# Mutating an antibody against phosphoribosyl-ATP pyrophosphatase

The starting design was an antibody Fv modelled against a largely helical surface of phosphoribosyl-ATP pyrophosphatase, a histidine biosynthesis enzyme from Hydrogenovibrio crunogenus. All structures and outcomes here were computed, not measured.

Target sequence: MSNDILLQLDKILDARKTESPETSYVASLYEKGLDKILKKVGEEATETVMAAKDAEYTQNNDNLVYEVADLWFHTLILLSHQGLSSTDITNELQKRFGLSGHEEKANRSKNDA

Starting design: VH: QVQLVQSGAEVKKPGSSVKVSCKASGGSINDFAISWVRQAPGQGLEWMGWIILLLDVTNYAQKFQGRVIITADESSNTAYMELNSLKSEDTAVYYCAKVYTENPDSVLRGTHNALDIWGQGTMVTVSS VL: DIVLTQTPLSLPVSLGDQASISCRSSQSIPPRSKVGLIHWYLQKPGQSPKLLIYKISNRFSGVPDRFSGSGSGTDFTLKISRVEAEDLGVYFCSQNGYGGVTTFGAGTKLELK

In silico complex, binder last:
């Protein structure tokens, strides 16, 4: 998956903050708040576990990939709700390996604090 | 209530290209994926590819990779399928169809659903 | 690549008969899967296909309750409890694979004896 898809999702998820909860699933999650978003993250983590176990005997990982992607999707909603994005996560991973993040990102993090 | 209306029938020579349009009404093309399916005379259905305009993402059937280009234009609410290097075997009815979504954001979670609304079809005849 | 095998290819019936159409997938679907599910369409002569059943067993809006879908693993069935004249035509099953790749069965023609 290219970084472009995560960046595109970040932009769309942020734009959904101003959409109607009646016509947008993402907007409905923002309206319902953090506890609902966290519940969805936990549900998708559980679905991921079950999909991995199912794949052991079906020899088919398509559903596992779907559930992991859906887990990522809901964690992206969580991040967006908290004023963060996928770039905060990739920067954290880069830091763990000594690959410093871009200066623009560091400045944004300081401004949020 | 979404409707898909396609461009009219076309007669083409081998080696040329065709571009079929699919105009949506009753909903925004950004809220769903558009899939393209063709049907040769007396034969079954053959999936060609889909587009999610909101994400600017396409996926093509391997058989058509390199010959098909699927695009969409938000301002006209229209999807397009262009098939290049036409052969007589490409004679078929070409359909656009909407991937079923429970709400507009369902398109952000993928294209793993049925095709609920179909265009009327566009007959493309390739003959010398 | 997924292969869908429909049987029978032709199904002659009398009006009022029960009809049953089989779709067998080359790929096993786990019980809780959200992907790789089977859908059913009817195409009447000169018309576009119309959705009947999505995700194995859900009737699409406006579809009469004489239509039902079922199945699991590799074996899926569309049943019509009492065939009416408007039900005649060609039935296709379909399945979504990885990346939303769509496969169709070859079709089953439901026709009068």
């Amino acid at each position: 998956m290219s970084n472009d898809i995560l960046l595109q999702l970040d932009k769309i998820l942020d734009a959904r903050k101003t959409e109607s909860p009646e016509t947008s699933y993402v907007a409905s999650l923002y309206e319902k708040g953090l506890d609902k978003i966290l519940k969805k993250v936990g549900e998708e983590a559980t679905e991921t576990v079950m999909a991995a176990k199912d794949a052991e005997y079906t020899q088919n990982n398509d559903n596992l990939v779907y559930e992991v992607a859906d887990l990522w999707f809901h964690t992206l909603i969580l991040l967006s709700h908290q004023g963060l994005s996928s770039t905060d996560i990739t920067n954290e991973l880069q830091k763990r390996f000594g690959l410093s993040g871009h200066e623009e990102k560091a400045n944004r993090s300081k401004n949020d604090a | 209530q979404v409707q898909l209306v396609q461009s009219g029938a076309e007669v083409k020579k081998p080696g040329s290209s065709v571009k079929v349009s699919c105009k949506a009404s009753g909903g925004s093309i950004n809220d769903f994926a558009i899939s393209w399916v063709r049907q040769a005379p007396g034969q079954g259905l053959e999936w060609m590819g889909w587009i999610i305009l909101l994400l600017d993402v396409t996926n093509y059937a391997q058989k058509f990779q390199g010959r098909v280009i699927i695009t969409a234009d938000e301002s006209s609410n229209t999807a397009y399928m262009e098939l290049n290097s036409l052969k007589s075997e490409d004679t078929a009815v070409y359909y656009c169809a909407k991937v079923y979504t429970e709400n507009p954001d369902s398109v952000l979670r993928g294209t793993h659903n049925a095709l609920d609304i179909w265009g009327q079809g566009t007959m493309v005849t390739v003959s010398s | 690549d997924i292969v869908l095998t429909q049987t029978p290819l032709s199904l002659p019936v009398s009006l009022g008969d029960q009809a049953s159409i089989s779709c067998r997938s080359s790929q096993s679907i786990p019980p809780r899967s959200k992907v790789g599910l089977i859908h059913w369409y009817l195409q009447k002569p000169g018309q576009s296909p119309k959705l009947l059943i999505y995700k194995i067993s859900n009737r699409f809006s406006g579809v009469p309750d004489r239509f039902s879908g079922s199945g699991s693993g590799t074996d899926f069935t569309l049943k019509i409890s009492r065939v009416e004249a408007e039900d005649l035509g060609v039935y296709f099953c379909s399945q979504n694979g990885y990346g939303g790749v769509t496969t169709f069965g070859a079709g089953t023609k439901l026709e009068l004896k």

Residues are numbered sequentially along each chain. In CDR-H2, heavy-chain Leu54 and Leu55 rested on target Ile12. In CDR-H3, heavy-chain Asp105 and Arg109 formed salt bridges with target Arg16 and Asp70, respectively, while heavy-chain Leu108 lay against target Ile12 and Phe73. CDR-L1 covered another patch, where light-chain Lys34 paired with target Glu47 and Glu67, and light-chain Val35 sat against target Asp62, Asn63 and Tyr66.

## Round 1: heavy-chain N30R

Heavy-chain Asn30, in CDR-H1, had no consistent contact with the target. With N30R, the variant underperformed the starting design by a wide margin in silico and was dropped. It could not be placed reliably on the target, and the original contacts did not explain why.

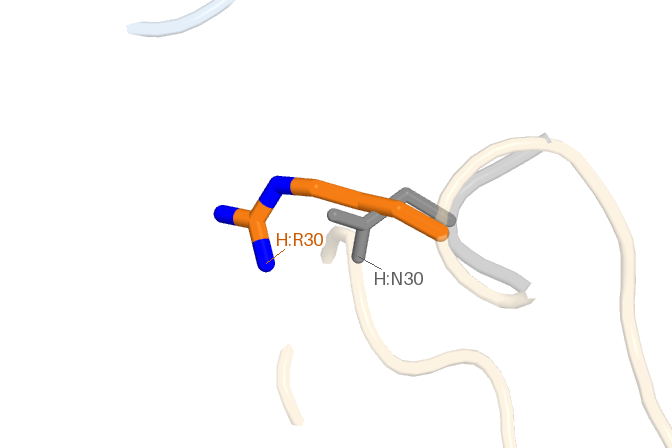
Heavy-chain N30R is overlaid on the earlier pose, with the old side chain gray and the new one orange; target residues, blue in close-ups, are too distant to appear here. In every panel, a dashed line is a polar contact in that particular model; some don't hold up in repeat predictions, and the text doesn't count them.

## Round 2: light-chain V35H

V35H put an imidazole ring in place of light-chain Val35, which touched target Asp62, Asn63 and Tyr66. It underperformed, and valine stayed.

Histidine kept those neighbours and added a hydrogen bond to the backbone of target Asp62. Elsewhere, packing was gained at target Tyr25 but lost at Thr23 and Asn60, and between light-chain Ser33 and target Asn63. The larger ring may have shifted how the antibody sat.

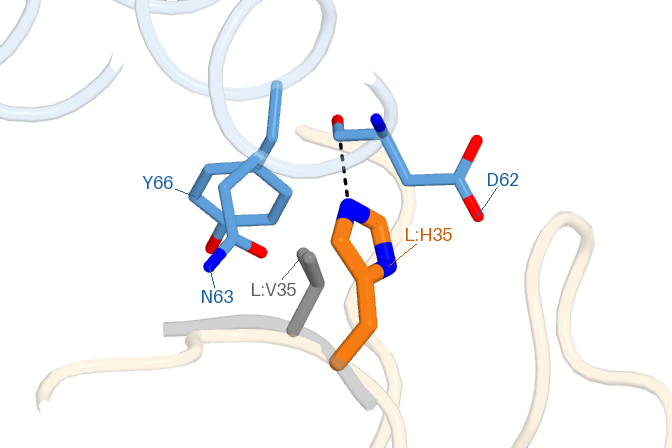
Light-chain V35H is shown with target Asp62, Asn63 and Tyr66.

## Round 3: light-chain S28R and P30R

S28R and P30R introduced arginines into CDR-L1, where light-chain Ser28 grazed target Asn60 and light-chain Pro30 rested on target Asp54 and Thr58. The pair underperformed severely and was discarded.

No dependable pose emerged. Losing proline's rigidity or crowding an already basic loop with positive charge could have been responsible, but the mutations were not tested separately.

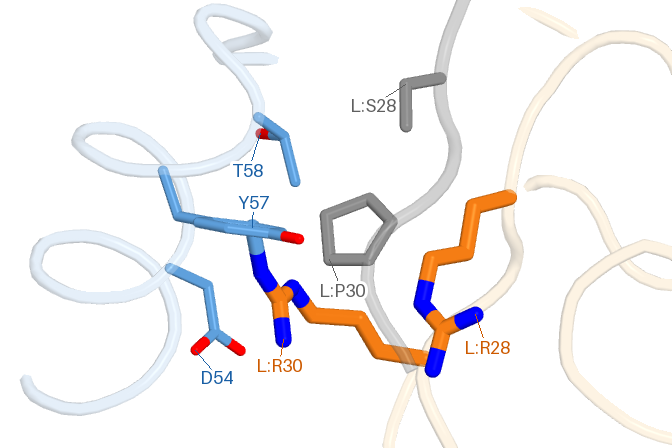
Light-chain P30R and S28R appear with target Asp54, Tyr57 and Thr58.

## Round 4: heavy-chain R109H and light-chain R32S

Heavy-chain R109H replaced an arginine that paired with target Asp70 and lay against Phe73, close to the like-charged Lys40. Light-chain R32S replaced another that paired with target Asp54 and touched Met50. Together they greatly underperformed the working design, and neither was kept.

The model settled on no convincing placement. Shorter, largely uncharged side chains would struggle to preserve those salt bridges, though either mutation might have dominated.

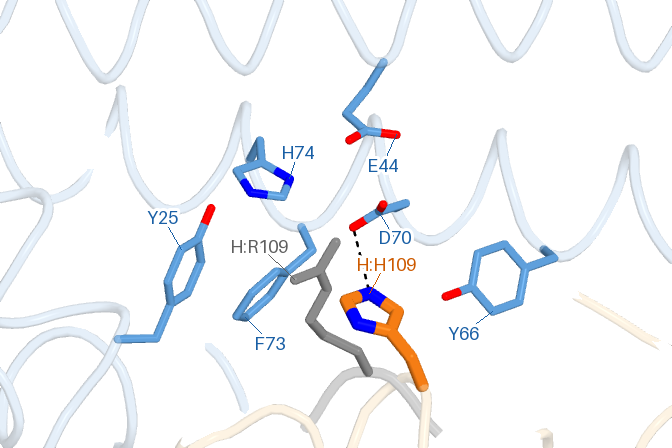
Heavy-chain R109H is shown among target Tyr25, Glu44, Tyr66, Asp70, Phe73 and His74.

## Round 5: heavy-chain P104I

Heavy-chain Pro104, in CDR-H3, leaned on Thr23 in a target loop. P104I outperformed the starting sequence in silico and became the working design.

Isoleucine packed against target Arg16, Glu19 and Ser24, and its backbone hydrogen-bonded to that of target Thr23. Proline lacks an amide hydrogen and restricts backbone geometry, so replacing it plausibly allowed this bond while extending the packing. Heavy-chain Asn103 also met target Tyr25 and light-chain Tyr98 met target Asp62, although light-chain Gln27 lost its packing against target Asn60.

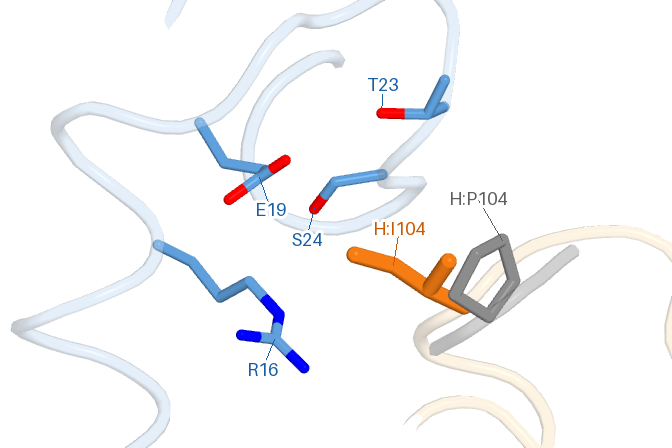
Heavy-chain P104I is shown with target Arg16, Glu19, Thr23 and Ser24.

## Round 6: heavy-chain I104R

I104R put a positive charge where heavy-chain Ile104 contacted target Arg16, Glu19, Thr23 and Ser24. The variant underperformed, so isoleucine remained.

Arginine preserved the backbone hydrogen bond and formed a salt bridge with target Glu19, but it also came close to target Arg16. That repulsion, along with lost packing, probably outweighed the new pairing.

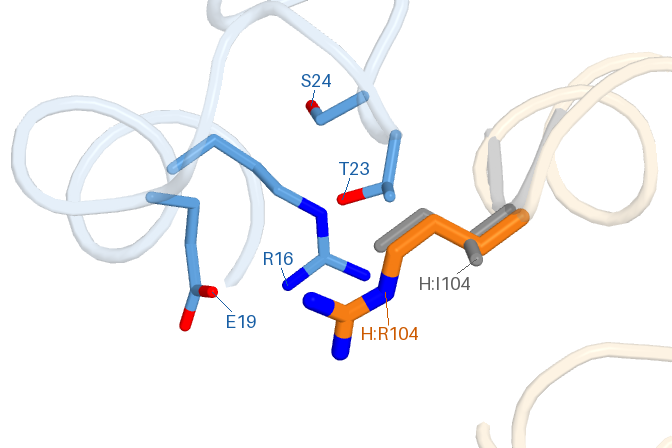
Heavy-chain I104R appears beside target Arg16, Glu19, Thr23 and Ser24.

## Round 7: heavy-chain L55I and light-chain S33D

Heavy-chain Leu55 touched target Ile5 and hydrogen-bonded through its backbone to target Gln8, while light-chain Ser33 hydrogen-bonded to target Asn63. Combining L55I and S33D gave a variant that underperformed and was set aside.

Isoleucine still reached target Ile5 but lost the Gln8 bond, and aspartate made no lasting contact. Light-chain Pro30, Lys34 and Val35 also lost interactions. An acidic side chain may have been unwelcome on this acidic surface, though its effect was not isolated.

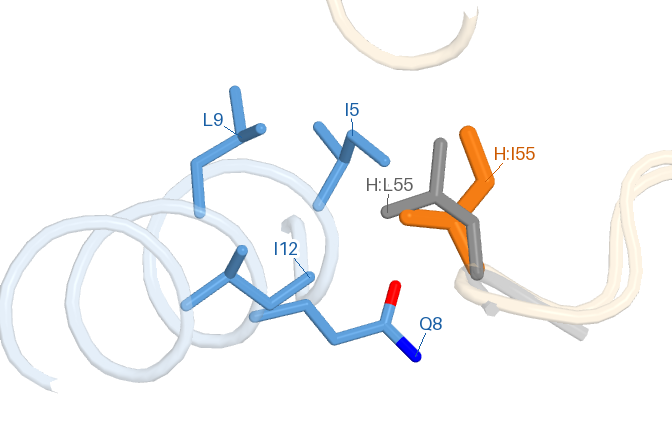
Heavy-chain L55I is shown with target Ile5, Gln8, Leu9 and Ile12.

## Round 8: heavy-chain V57T

V57T exchanged a methyl group for a hydroxyl at heavy-chain Val57, a CDR-H2 residue with no regular target contact. It outperformed the working design and was carried forward.

Threonine only brushed target Ile5, while heavy-chain Arg109 gained packing against target Tyr25. The benefit may have been indirect, since so light a touch explained little.

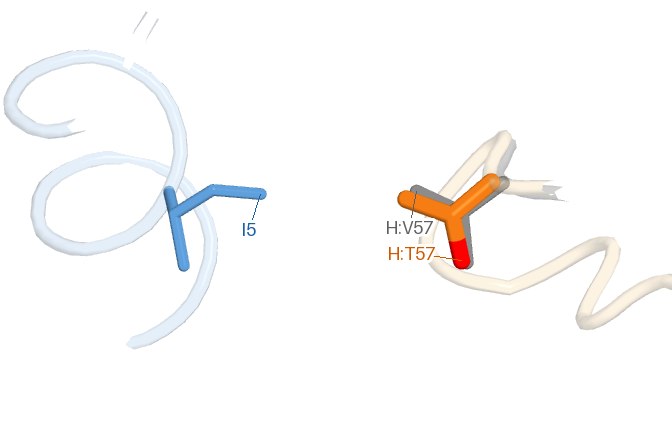
Heavy-chain V57T appears next to target Ile5.

## Round 9: heavy-chain T111P and light-chain V35I

Heavy-chain T111P changed a CDR-H3 residue without a stable target contact, and light-chain V35I enlarged the valine against target Asp62, Asn63 and Tyr66. This combination underperformed and was not adopted.

Proline likewise stayed off the target, and isoleucine retained only Tyr66. Heavy-chain Arg109 moved away from target Lys40 but lost Tyr25, and a hydrogen bond between light-chain Gln27 and target Asn60 disappeared. Either a stiffer loop or the added bulk could have disturbed the fit.

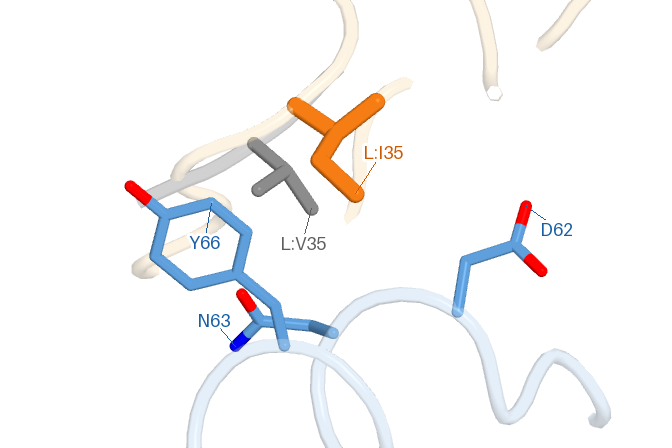
Light-chain V35I is shown with target Asp62, Asn63 and Tyr66.

## Round 10: heavy-chain A114P and light-chain R32G

Heavy-chain Ala114, in CDR-H3, had no persistent target contact, and light-chain Arg32 by now only packed against target Met50. With A114P and R32G, the variant outperformed the working design, and both mutations were kept.

Neither new residue engaged the target consistently, so contacts did not account for the gain. Proline may have steadied CDR-H3, or glycine may have relaxed CDR-L1, but neither could be credited alone.

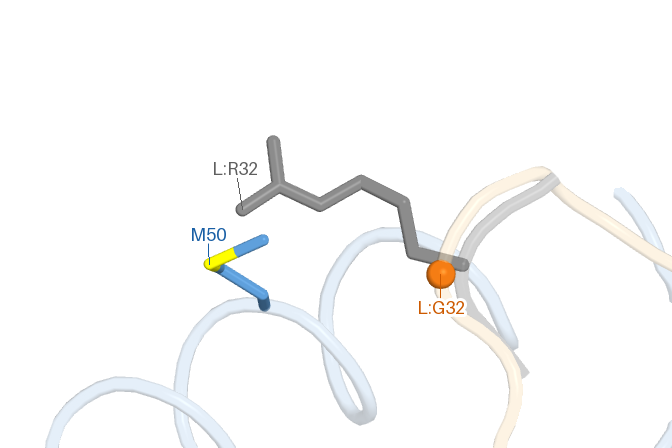
Light-chain R32G is shown near target Met50.

## Round 11: light-chain V35I

V35I was now tried alone, with light-chain Val35 still against target Asp62, Asn63 and Tyr66. It underperformed in silico, leaving valine in place.

Isoleucine kept those contacts, but hydrogen bonds from light-chain Gln27 to target Asn60 and from the light-chain Lys34 backbone to target Asn63 were lost. As with histidine, extra bulk seemed to cost interactions elsewhere in the loop.

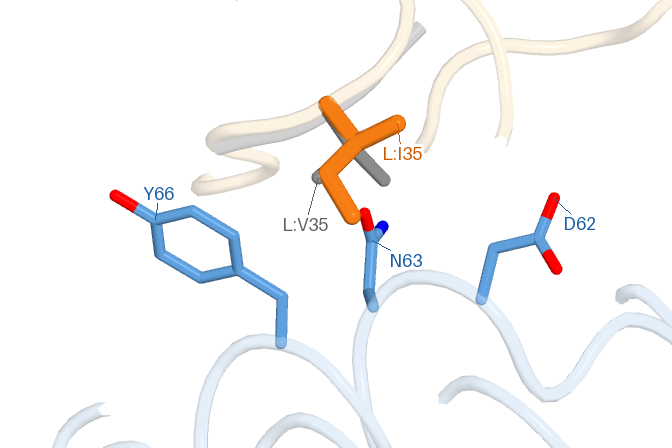
Target Asp62, Asn63 and Tyr66 are drawn around light-chain V35I.

## Round 12: light-chain S28Y and S33R

At this stage, light-chain Ser28 and Ser33 only skimmed target Thr58 and Asn63, respectively. S28Y with S33R roughly matched the working design, which stayed unchanged.

Tyrosine packed against target Thr58, while arginine hydrogen-bonded to target Asn60, paired with Asp62 and touched Asn63. Light-chain Lys34 gained packing too, but light-chain Gln27 lost its bond to target Asn60. That loss and the cost of ordering larger side chains may have cancelled the gains.

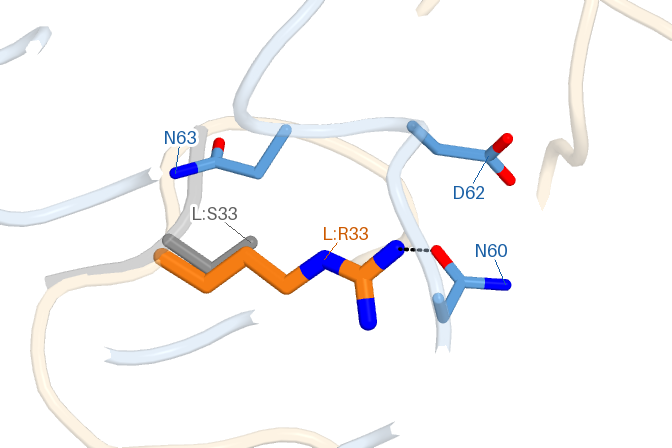
Light-chain S33R is shown with target Asn60, Asp62 and Asn63.

## Round 13: heavy-chain D105E

Heavy-chain Asp105 formed a salt bridge with target Arg16 and hydrogen bonds to target Ser24 and the backbone of Tyr25 and Val26. D105E lengthened it by one methylene group. The variant underperformed dramatically and was rejected.

Glutamate kept most of these interactions and reached target Phe73, but lost the Val26 backbone bond. CDR-L1 contacts with target Asp54 and Asn60 also vanished. Because the charge was unchanged, the site probably depended on precise carboxylate placement.

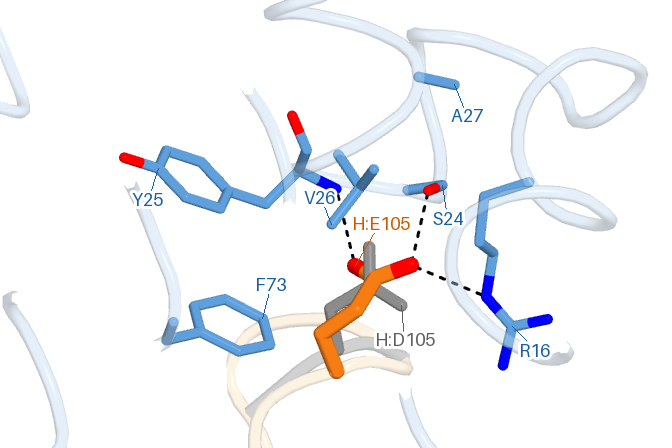
Heavy-chain D105E appears among target Arg16, Ser24, Tyr25, Val26, Ala27 and Phe73.

## Round 14: heavy-chain I104R

I104R was repeated in the updated working design, where heavy-chain Ile104 still packed against target Arg16, Glu19 and Ser24. It underperformed by a large margin and was dropped.

As in round 6, arginine kept the backbone bond to target Thr23 and paired with Glu19 while approaching Arg16. Repulsion remained a likely cause, but the contacts did not explain the steeper penalty.

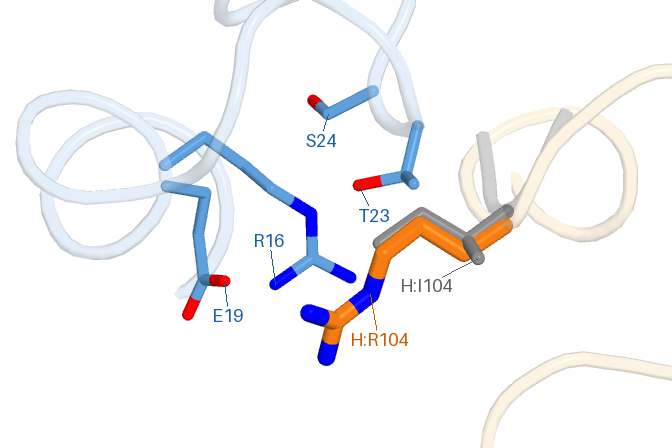
Target Arg16, Glu19, Thr23 and Ser24 are drawn with heavy-chain I104R.

## Round 15: heavy-chain D105V and light-chain V35T

Heavy-chain D105V removed the carboxylate that engaged target Arg16 and Ser24 through Val26. Light-chain V35T introduced a hydroxyl beside target Asp62, Asn63 and Tyr66. The pair heavily underperformed and was not retained.

No trustworthy pose was found. Valine's side chain could not reproduce aspartate's polar network, making it the likelier cause given round 13, although threonine may have contributed.

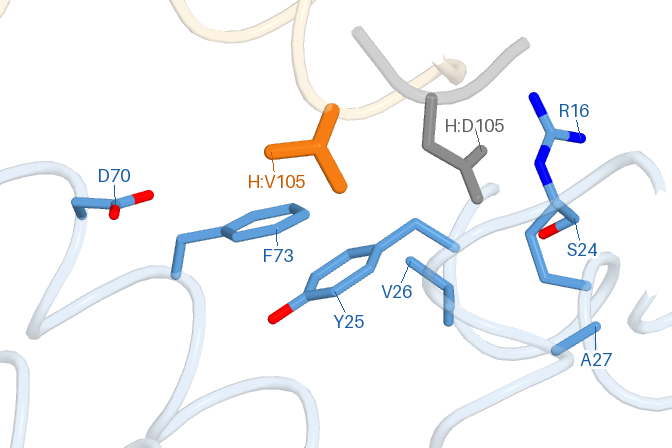
Heavy-chain D105V is overlaid on the earlier pose, with target residues including Arg16, Ser24, Tyr25 and Val26.

## Round 16: light-chain S28Y and S33L

S28Y and S33L replaced the light-chain serines that lightly touched target Thr58 and Asn63. The result underperformed, and both serines stayed.

Tyrosine merely grazed target Thr58, and leucine packed against Asn63. Light-chain Lys34 gained packing on target Glu67, but light-chain Pro30 lost target Asp54. Since round 12 shared S28Y, the comparison suggested that leucine suited this polar, acidic patch less well than arginine.

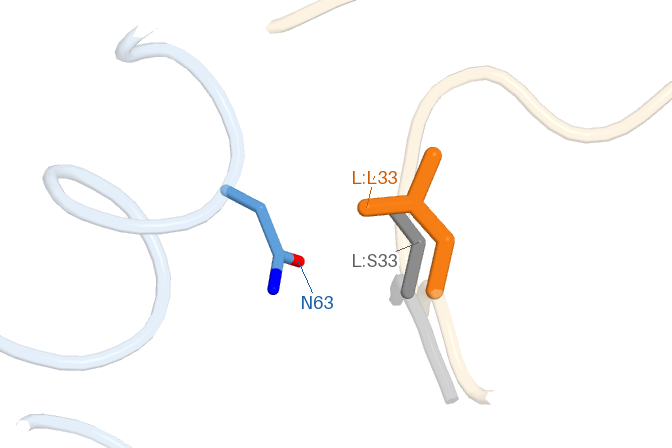
Light-chain S33L is shown beside target Asn63.

## Round 17: light-chain G99L

G99L added a side chain at light-chain Gly99, a CDR-L3 position without sustained target contact. It performed about level with the working design and was not carried forward. Leucine found no steady partner either, which probably explained the lack of change.

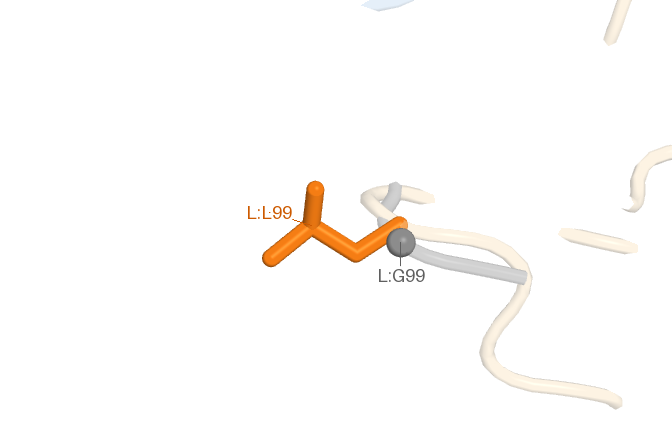
Light-chain G99L is shown with no target residue near enough to draw.

## The final design

The best design came from round 10 and carried heavy-chain V57T, P104I and A114P with light-chain R32G. It far outperformed the starting design in silico, and its interface was predicted with confidence.

Final design: VH: QVQLVQSGAEVKKPGSSVKVSCKASGGSINDFAISWVRQAPGQGLEWMGWIILLLDTTNYAQKFQGRVIITADESSNTAYMELNSLKSEDTAVYYCAKVYTENIDSVLRGTHNPLDIWGQGTMVTVSS VL: DIVLTQTPLSLPVSLGDQASISCRSSQSIPPGSKVGLIHWYLQKPGQSPKLLIYKISNRFSGVPDRFSGSGSGTDFTLKISRVEAEDLGVYFCSQNGYGGVTTFGAGTKLELK

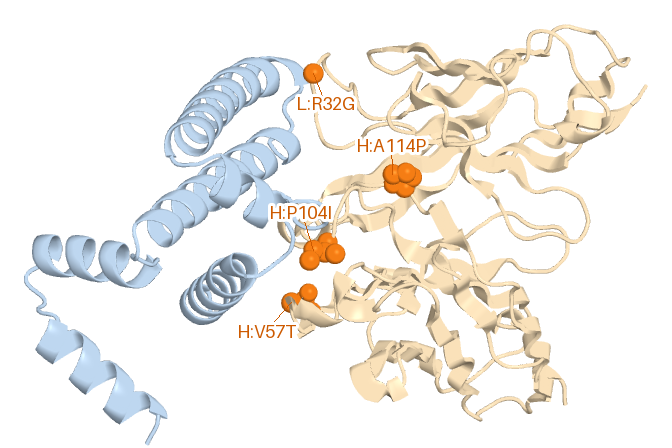
The final complex is shown with the target pale blue, the binder pale orange and the side chains that differ from the start as orange spheres.

## What this target wants from a binder

The predictions favored a closely fitted CDR-H3 against target Arg16 and the stretch from Thr23 to Val26. Heavy-chain position 105 called for aspartate's short carboxylate, and position 104 did best with isoleucine, which combined uncharged packing with a backbone hydrogen bond. Heavy-chain Leu54 and Leu108 covered the hydrophobic patch at target Ile12 and Phe73, though neither was varied. Heavy-chain Arg109 supplied a positive partner for target Asp70, but was never changed alone.

On the acidic patch, the favored arrangement kept light-chain Lys34, also unvaried, between target Glu47 and Glu67. Light-chain Pro30 rested on target Asp54 and Thr58, and a compact valine at light-chain position 35 fitted against target Asp62, Asn63 and Tyr66. Mutations with little direct contact could also help, presumably through loop shape.

The predictions argued against lengthening heavy-chain Asp105, placing arginine beside target Arg16, or enlarging light-chain Val35. Variants with aspartate or leucine at light-chain position 33 also fell behind, though each carried another mutation. Overall, the models favored preserving backbone hydrogen bonds and a close fit over adding side-chain contacts at their expense.